The starting design is a nanobody that sits across a helix and the neighbouring loops of its target, a RING-type domain-containing protein from a bony vertebrate.

Target: MSIQGLPEMKGYDPRDTTLKFVTRRDDLDPISSDDDSLRAEMSCGHAVTPESLTQWCRNLLDQGHYTFKCPALVEGTTRCNKAWSYQEVRRLADLSVEEMQHFEDNMARMAAARHCEFQPCPQCKTNMERKDLSNLCVICIICTADQGGTYQFCRQCQKPWKGSAPRSDRCGNDDCINR

Starting nanobody: QVQLVESGGGLVQAGGSLRLSCAVSGRTLFILSMGWFRQAPGKEREFVATIFFTNDITLYADSVKGRFTISRDTAKNMVFLQMNSLKIEDTALYYCAVQMMGFSDDPYDPKGYSYWGQGTQVTVSS

Folding the sequences together gives this model.
Amino acid sequence: MSIQGLPEMKGYDPRDTTLKFVTRRDDLDPISSDDDSLRAEMSCGHAVTPESLTQWCRNLLDQGHYTFKCPALVEGTTRCNKAWSYQEVRRLADLSVEEMQHFEDNMARMAAARHCEFQPCPQCKTNMERKDLSNLCVICIICTADQGGTYQFCRQCQKPWKGSAPRSDRCGNDDCINR
Amino acid sequence: QVQLVESGGGLVQAGGSLRLSCAVSGRTLFILSMGWFRQAPGKEREFVATIFFTNDITLYADSVKGRFTISRDTAKNMVFLQMNSLKIEDTALYYCAVQMMGFSDDPYDPKGYSYWGQGTQVTVSS
């Protein structure tokens, strides 16, 4: 069967100097050990491909998790369980814009369904309670009182809020969309 | 979505050998291990052997250590159980099973395995 009959799978660019490429098999798909896909090393030391990491993390989101942990083995039969930040997952899974939006929407929705979040104000460092976790715009009540006018910041990029609020995806600052 | 098909069972005299095969197909991402369990009439399903795919570590029940060998062929997505020096008490229905990543930690407990084959009968005669 020709490869033309299958959807194209994500793969790493071998020229990407920001990744640590390895020759070990994909720790998330150990049965498929002989494909031509490049593998990269995660912070925990385990090897992944962009497709396997994307699908694993999507599976975790589907199960209602909003944090990512490595499911591979470290020694003997002991689970790794080291946490991966979303920033690491986004980069190593080579998430498209659409995939990033899907992941971030699900993570925000699951966090909102479970608890309040506390977010330190970037100016005064006081923890601010976020009751509406679908809203990235956070008002710091301490700085607002101190300056005699509303001070608000973006939970995502940590800069003073720009543009309309509320929003769940980004503020109006140019570099917010990549966080 | 994982499908497992066992083969290789049959009738064999005590002291003889059999080789069981398990073919894996379907969506195979996130498989942590594949193992063999067995169930004799009137008994509970018991662990026989498992192989972990990332590091090829094998585990065996004490009753089969030194007689049974689990192995795999990555090119064919197959797992094998070589059974030597068979005893009458090895008579059972043998099941292939898959443990998925992020599921139960206990490789000895059948509850930790998500997908099962239909089984292949092994009968050891005197």
């Amino acid at each position: 069967m020709s490869i033309q009959g299958l959807p194209e799978m994500k793969g790493y660019d071998p020229r990407d100097t920001t990744l640590k490429f390895v020759t070990r098999r994909d720790d998330l798909d150990p049965i498929s050990s002989d494909d031509d896909s490049l593998r990269a090393e995660m912070s925990c030391g385990h090897a992944v491909t962009p497709e396997s990491l994307t699908q694993w993390c999507r599976n975790l989101l589907d199960q209602g998790h909003y944090t990512f942990k490595c499911p591979a083995l470290v020694e003997g039969t002991t689970r790794c369980n080291k946490a991966w930040s979303y920033q690491e997952v986004r980069r190593l899974a080579d998430l498209s814009v659409e995939e990033m939006q899907h992941f971030e929407d699900n993570m925000a929705r699951m966090a909102a369904a479970r608890h309040c979040e506390f977010q330190p104000c970037p100016q005064c460092k006081t923890n601010m309670e976020r009751k509406d976790l679908s809203n990235l715009c956070v008002i710091c009540i301490i700085c607002t009182a101190d300056q005699g006018g509303t001070y608000q910041f973006c939970r995502q990029c940590q800069k003073p809020w720009k543009g309309s609020a509320p929003r769940s995806d980004r503020c109006g600052n140019d570099d917010c969309i990549n966080r | 979505q994982v499908q497992l098909v066992e083969s290789g069972g049959g009738l064999v005299q005590a002291g003889g050998s059999l080789r069981l095969s398990c073919a894996v197909s379907g969506r195979t991402l996130f498989i942590l291990s594949m193992g063999w369990f067995r169930q004799a009439p009137g008994k509970e399903r018991e662990f026989v052997a498992t192989i972990f795919f990332t590091n090829d570590i094998t585990l065996y029940a004490d009753s089969v250590k030194g007689r049974f060998t689990i192995s795999r062929d990555t090119a064919k997505n197959m797992v094998f159980l070589q059974m030597n020096s068979l005893k009458i008490e090895d008579t059972a229905l043998y099941y292939c099973a898959v443990q998925m990543m992020g599921f139960s930690d206990d490789p000895y407990d059948p509850k930790g395995y998500s997908y099962w084959g239909q089984g292949t009968q092994v009968t050891v005669s005197s």

Numbering runs sequentially along each chain, without an antibody scheme. The binder's CDR1 lies against target Gln55 and Trp56 on the helix and Leu28 to Ile31 on one loop. CDR2 spans that loop and another carrying Leu73 to Thr77, while CDR3 reaches target Trp56, Pro71 and Arg79.

All structures and outcomes here are computed, not measured. Each variant is compared with the parent sequence, the best design so far.

## Leu29 to Met, Phe30 to Tyr

Judged against the parent sequence, changing Leu29 to Met and Phe30 to Tyr weakens predicted binding. In CDR1, Met29 keeps leucine's contact with target Asp29 but loses Ser52 and Gln55. Tyr30 hydrogen bonds to the target helix, but gives up phenylalanine's packing and backbone hydrogen bond with target Leu28. Either loss could matter.

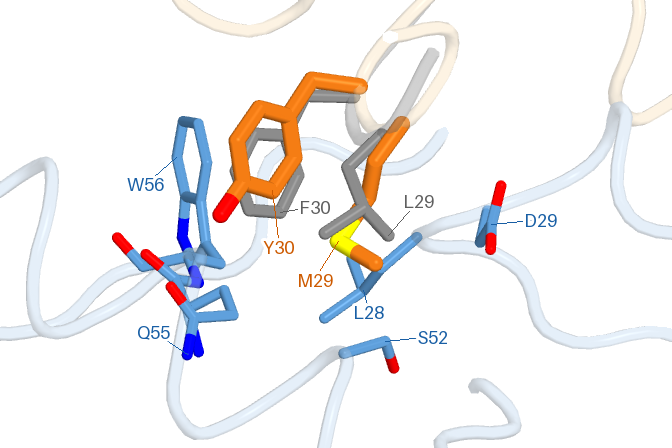
Leu29 to Met and Phe30 to Tyr near target Leu28, Asp29 and Gln55, with old side chains gray, new ones orange and target residues blue. These views use one predicted model apiece and draw its polar contacts as dashes; the text counts only contacts that most of the models share.

## Leu29 to Gln, Ile31 to Val

The variant with Leu29 to Gln and Ile31 to Val is predicted to engage the target about as strongly as the parent. Val31, like isoleucine, rests on target Ile31. Gln29 sheds the same helix contacts as Met29, hinting that tyrosine was the previous variant's larger problem. The parent stays.

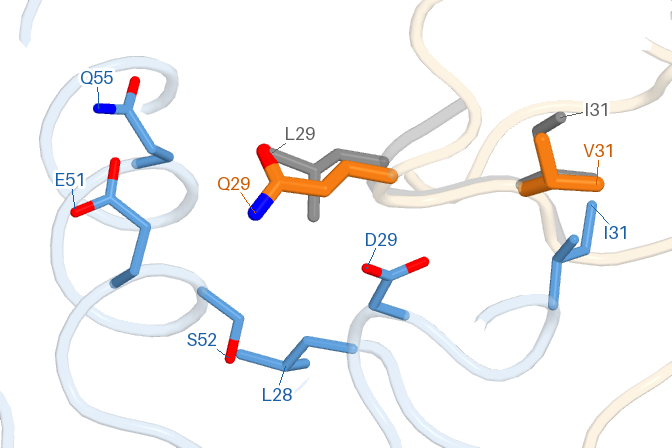
Leu29 to Gln and Ile31 to Val beside target Asp29, Ile31 and Ser52.

## Leu29 to Ser, Asn55 to Asp

Per the model, Leu29 to Ser with Asn55 to Asp probably impairs recognition severely. The binder cannot be placed reliably, so explanations are tentative. Serine offers little packing surface, and aspartate cannot donate the side-chain hydrogen bond that Asn55, in CDR2, may supply to target Gly76's backbone.

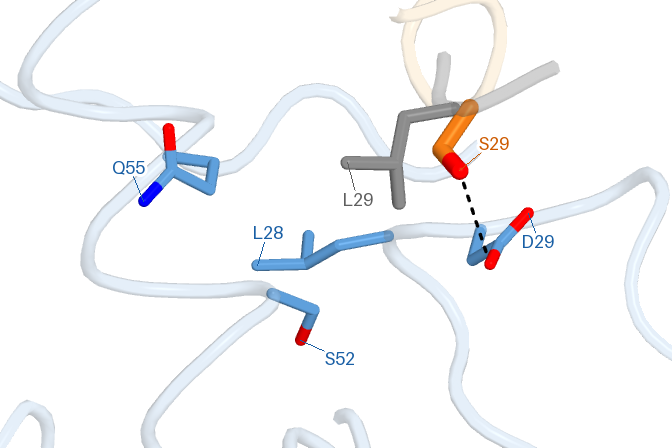
Leu29 to Ser near target Asp29, Ser52 and Gln55.

## Leu32 to Ile, Phe52 to Tyr

Following Leu32 to Ile and Phe52 to Tyr, the binder is expected to bind less tightly. Tyr52 preserves the CDR2 ring's contacts with target Leu73 and Thr77. Ile32, in CDR1, loses leucine's hold on Leu73 and only grazes target Pro30, perhaps because it branches closer to the backbone. A new contact between binder Thr54 and Leu73 does not compensate.

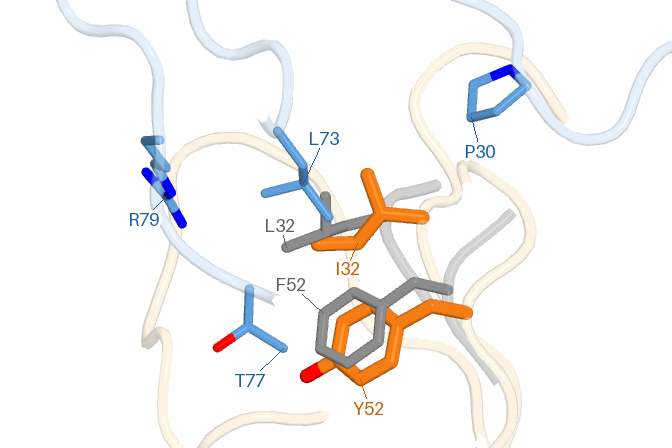
Leu32 to Ile and Phe52 to Tyr near target Pro30, Leu73 and Thr77.

## Thr28 to Gln, Leu32 to Thr

Against the parent sequence, Thr28 to Gln with Leu32 to Thr sharply reduces predicted binding. The original CDR1 residues lie on target Ile31 and Leu73, respectively. Short, polar threonine may cover Leu73 poorly, but no trustworthy arrangement emerges to check this.

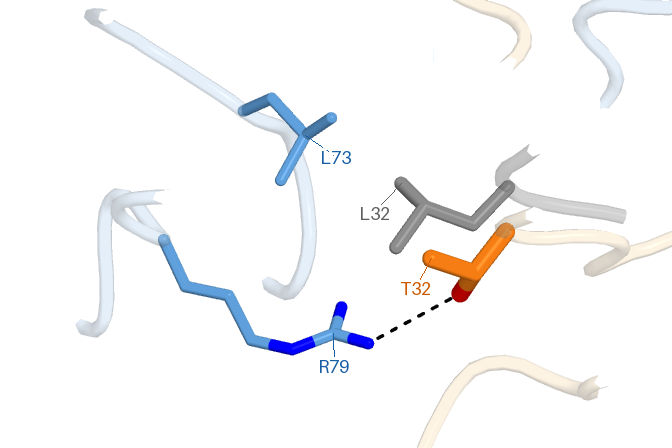
Leu32 to Thr near target Leu73 and Arg79.

## Phe53 to Leu, Thr54 to Gly

The Phe53 to Leu, Thr54 to Gly variant engages the target more strongly in the model and becomes the parent. Leu53 still covers target Pro30 and Ile31, though its backbone hydrogen bond to Arg25 disappears. Gly54 gives up threonine's packing on target Asp27 and hardly reaches Pro30. These losses do not explain the gain; a slimmer, more flexible CDR2 may simply fit better.

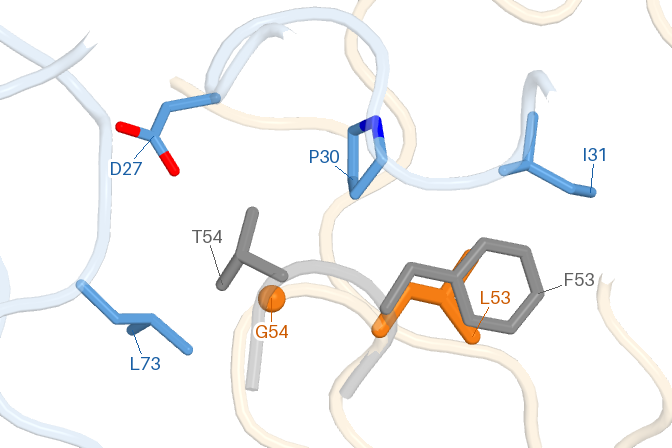
Phe53 to Leu and Thr54 to Gly beside target Asp27, Pro30 and Ile31.

## Phe52 to Trp

Per the model, Phe52 to Trp probably leaves recognition intact. The larger ring meets the same target residues, Leu73 and Thr77, suggesting spare room but little to gain by filling it. Phenylalanine stays.

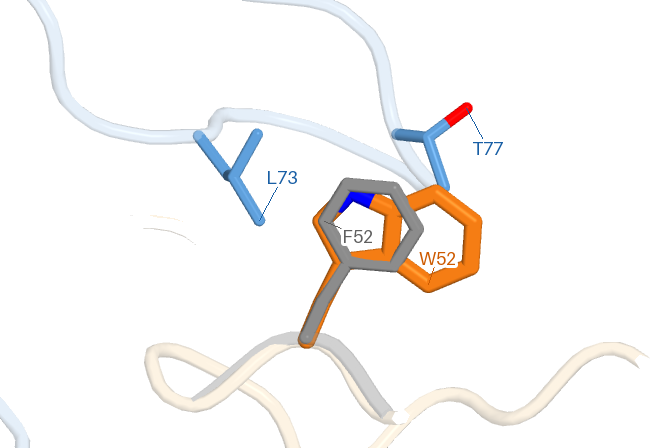
Phe52 to Trp beside target Leu73 and Thr77.

## Phe30 to Leu, Gly54 to Trp

Following Phe30 to Leu and Gly54 to Trp, the binder is expected to bind far less tightly. Its position becomes uncertain. Leucine may fit poorly where the ring met target Leu28, Gln55 and Trp56, or tryptophan may crowd target Pro30.

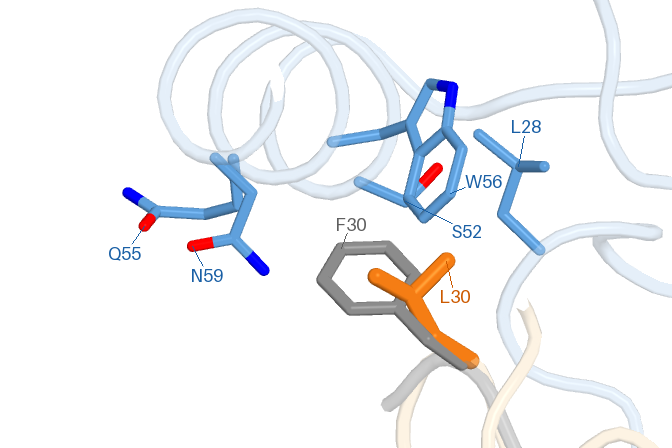
Phe30 to Leu, laid onto the parent's pose, near target Leu28, Gln55 and Trp56.

## Leu53 to Ile, Met101 to Asn

Compared with the parent, Leu53 to Ile with Met101 to Asn greatly diminishes predicted binding. Ile53 keeps leucine's contacts, so suspicion falls on CDR3. There, Met101 lies against target Leu28, Pro30, Trp56 and Pro71, a largely nonpolar pocket. Shorter, polar Asn101 hydrogen bonds to target Arg79 and the Pro71 backbone but loses Leu28 and Pro30. Binder Phe30 also lets go of Leu28.

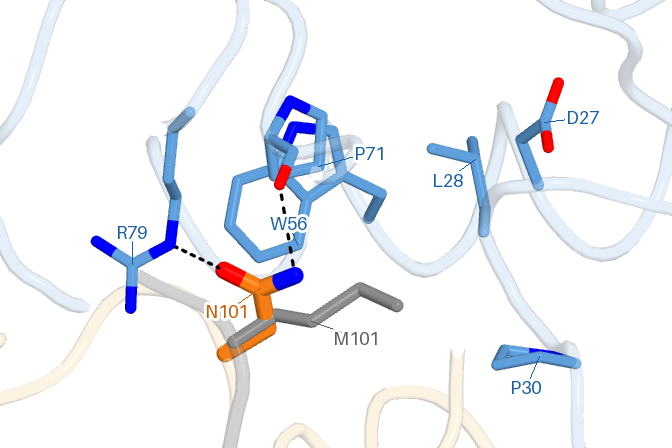
Met101 to Asn among target Leu28, Pro30, Trp56, Pro71 and Arg79.

## Phe30 to Asn, Ile57 to Thr

The variant carrying Phe30 to Asn and Ile57 to Thr is predicted to engage the target more strongly, and both changes carry forward. Asn30 keeps the backbone pairing with target Leu28 and adds hydrogen bonds to the backbones of Leu28, Ser52 and Trp56. In CDR2, Thr57 retains the contact with target Gly76 and adds a hydrogen bond to its backbone. Both small polar residues seem to suit exposed target backbone, though their contributions cannot be separated.

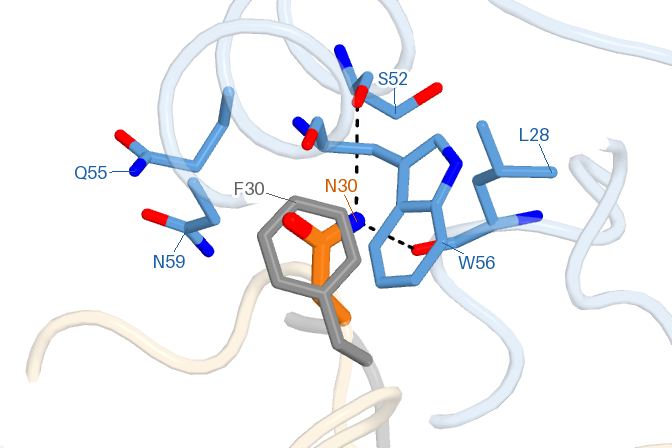
Phe30 to Asn among target Leu28, Ser52, Gln55 and Trp56.

## Phe103 to Asp

Per the model, Phe103 to Asp probably enhances recognition, giving a new parent. The CDR3 phenylalanine only brushes target Gln63, and aspartate only brushes target Arg79, but binder Met101 gains a backbone hydrogen bond to that arginine. Trading an underused hydrophobic ring for negative charge near a positive residue plausibly helps.

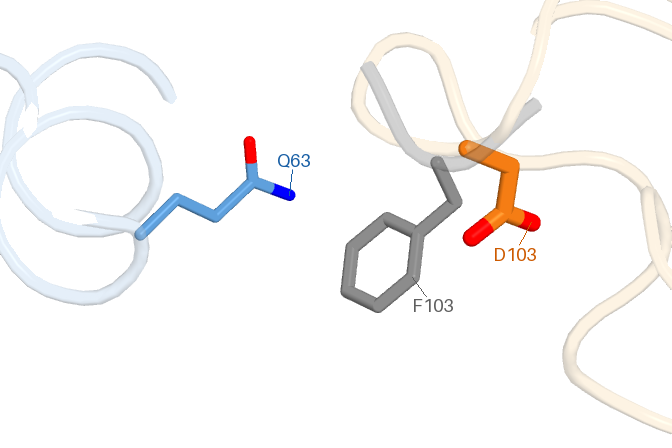
Phe103 to Asp near target Gln63.

## Leu32 to Ile, Phe52 to Leu

Following Leu32 to Ile and Phe52 to Leu, the binder is expected to bind much less tightly. Leu52 still meets target Leu73 and Thr77. Ile32 again loses Leu73 and now scarcely touches Arg79, which leucine packs against in this parent. Binder Asn30 also loses its backbone pairing with target Leu28 and its bond to Ser52, suggesting that CDR1 shifts.

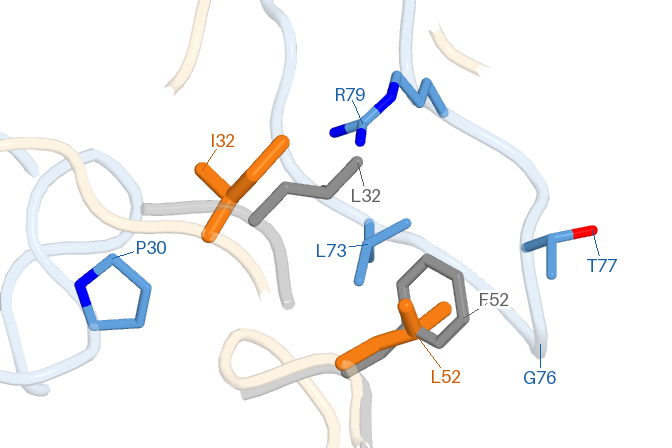
Leu32 to Ile and Phe52 to Leu near target Leu73, Thr77 and Arg79.

## Asn55 to Ser, Met101 to Glu

Relative to the parent sequence, Asn55 to Ser with Met101 to Glu causes a steep fall in predicted binding. No dependable placement is found. Glutamate would bring charge into methionine's nonpolar pocket, and serine may be too short for asparagine's contacts with target Leu73 and Gly76.

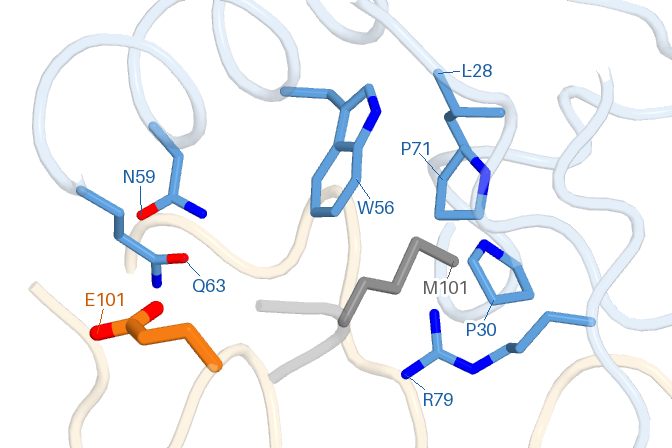
Met101 to Glu, laid onto the parent's pose, among target Leu28, Pro30, Trp56 and Pro71.

## Leu32 to Gln, Asn55 to Tyr

The Leu32 to Gln, Asn55 to Tyr variant engages the target far less strongly in the model. Gln32 hydrogen bonds to target Arg79 but abandons Leu73. Tyr55 spreads over target Leu73, Val74 and Glu75, bonding to the backbone of Val74 instead of Gly76. Meanwhile, CDR3 loses backbone hydrogen bonds to target Arg79 and Gln63. The new contacts apparently cannot replace the old.

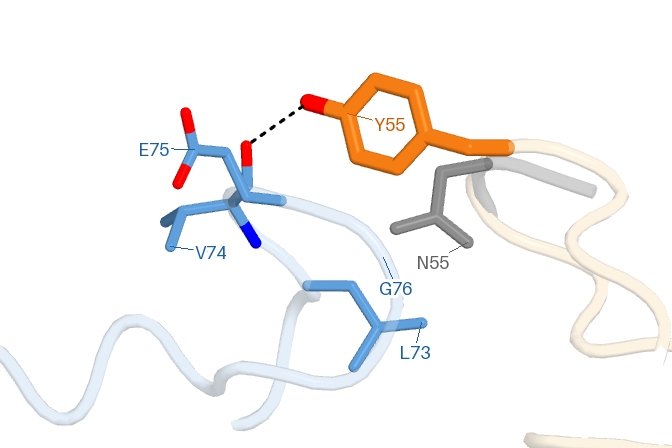
Asn55 to Tyr beside target Leu73, Val74, Glu75 and Gly76.

## Phe52 to Tyr

Per the model, Phe52 to Tyr alone probably leaves recognition unchanged, and the parent stays. The ring still lies on target Leu73 and Thr77. Although the parent differs, this points to Ile32 as the likelier cause when tyrosine was paired with it earlier.

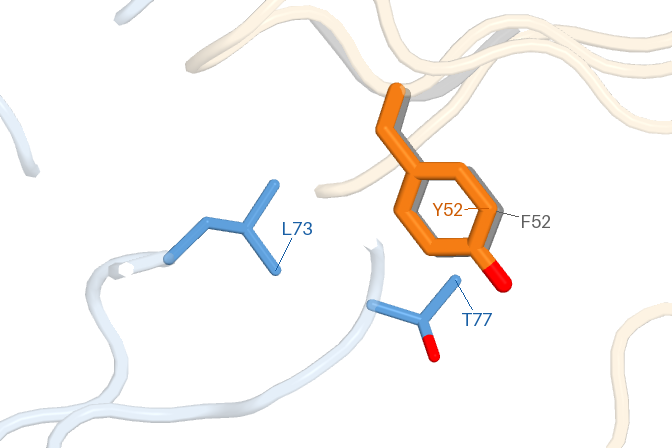
Phe52 to Tyr beside target Leu73 and Thr77.

## Asn30 to Ile, Met101 to Trp

Following Asn30 to Ile and Met101 to Trp, the binder is expected to bind far less tightly. Ile30 loses all of asparagine's hydrogen bonds and makes only glancing contact with target Leu28 and Gln55. Trp101 reaches target Trp56, Pro71 and Arg79 but leaves Leu28 and Pro30, perhaps too bulky to settle as methionine does.

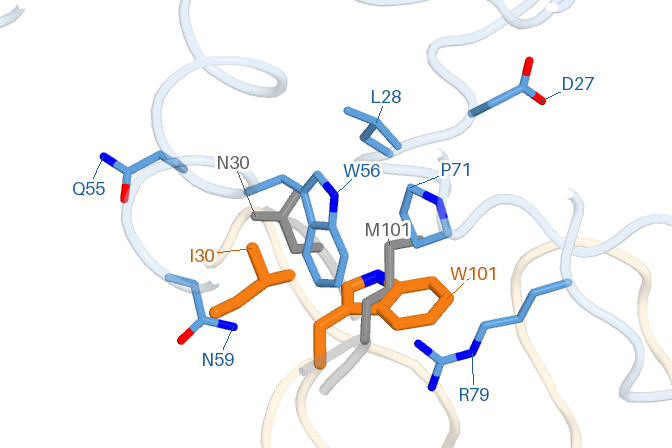
Asn30 to Ile and Met101 to Trp near target Leu28, Gln55, Trp56 and Pro71.

## What the target wants

The best design combines Phe30 to Asn, Phe53 to Leu, Thr54 to Gly, Ile57 to Thr and Phe103 to Asp. Its predicted binding is far better than the starting design's, with a confidently modelled interface.

Final nanobody: QVQLVESGGGLVQAGGSLRLSCAVSGRTLNILSMGWFRQAPGKEREFVATIFLGNDTTLYADSVKGRFTISRDTAKNMVFLQMNSLKIEDTALYYCAVQMMGDSDDPYDPKGYSYWGQGTQVTVSS

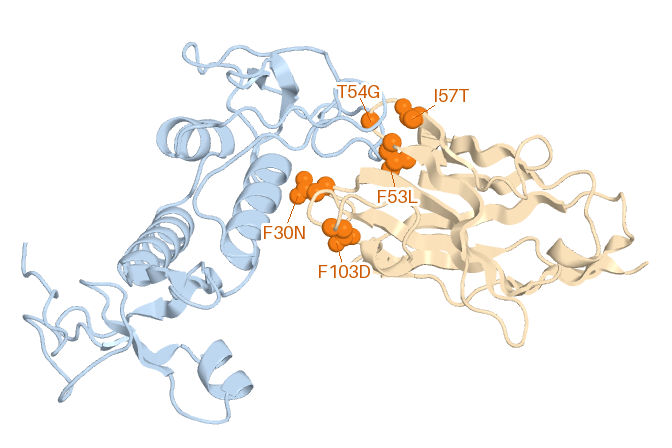
The final complex, with the target pale blue, the binder pale orange and the changed side chains as orange spheres.

The predictions favor two hydrophobic anchors on the binder: Leu32 against target Leu73, and flexible Met101 in the pocket of target Leu28, Pro30, Trp56 and Pro71. Around them, they favor residues that can hydrogen bond to target backbone, with Asn30 by Leu28 and the helix, and Asn55 and Thr57 by Gly76. They also favor a compact Leu53 and Gly54 over target Pro30, and Asp103 near target Arg79, which already forms a salt bridge with binder Asp105. Binder position 52 accepts phenylalanine, tyrosine or tryptophan.

The models argue against polar or bulky replacements for Met101, isoleucine or polar residues at position 32, replacing Asn55, and disturbing position 30's backbone pairing with target Leu28. Those warnings all come from paired changes, so the blame on any one residue remains an inference.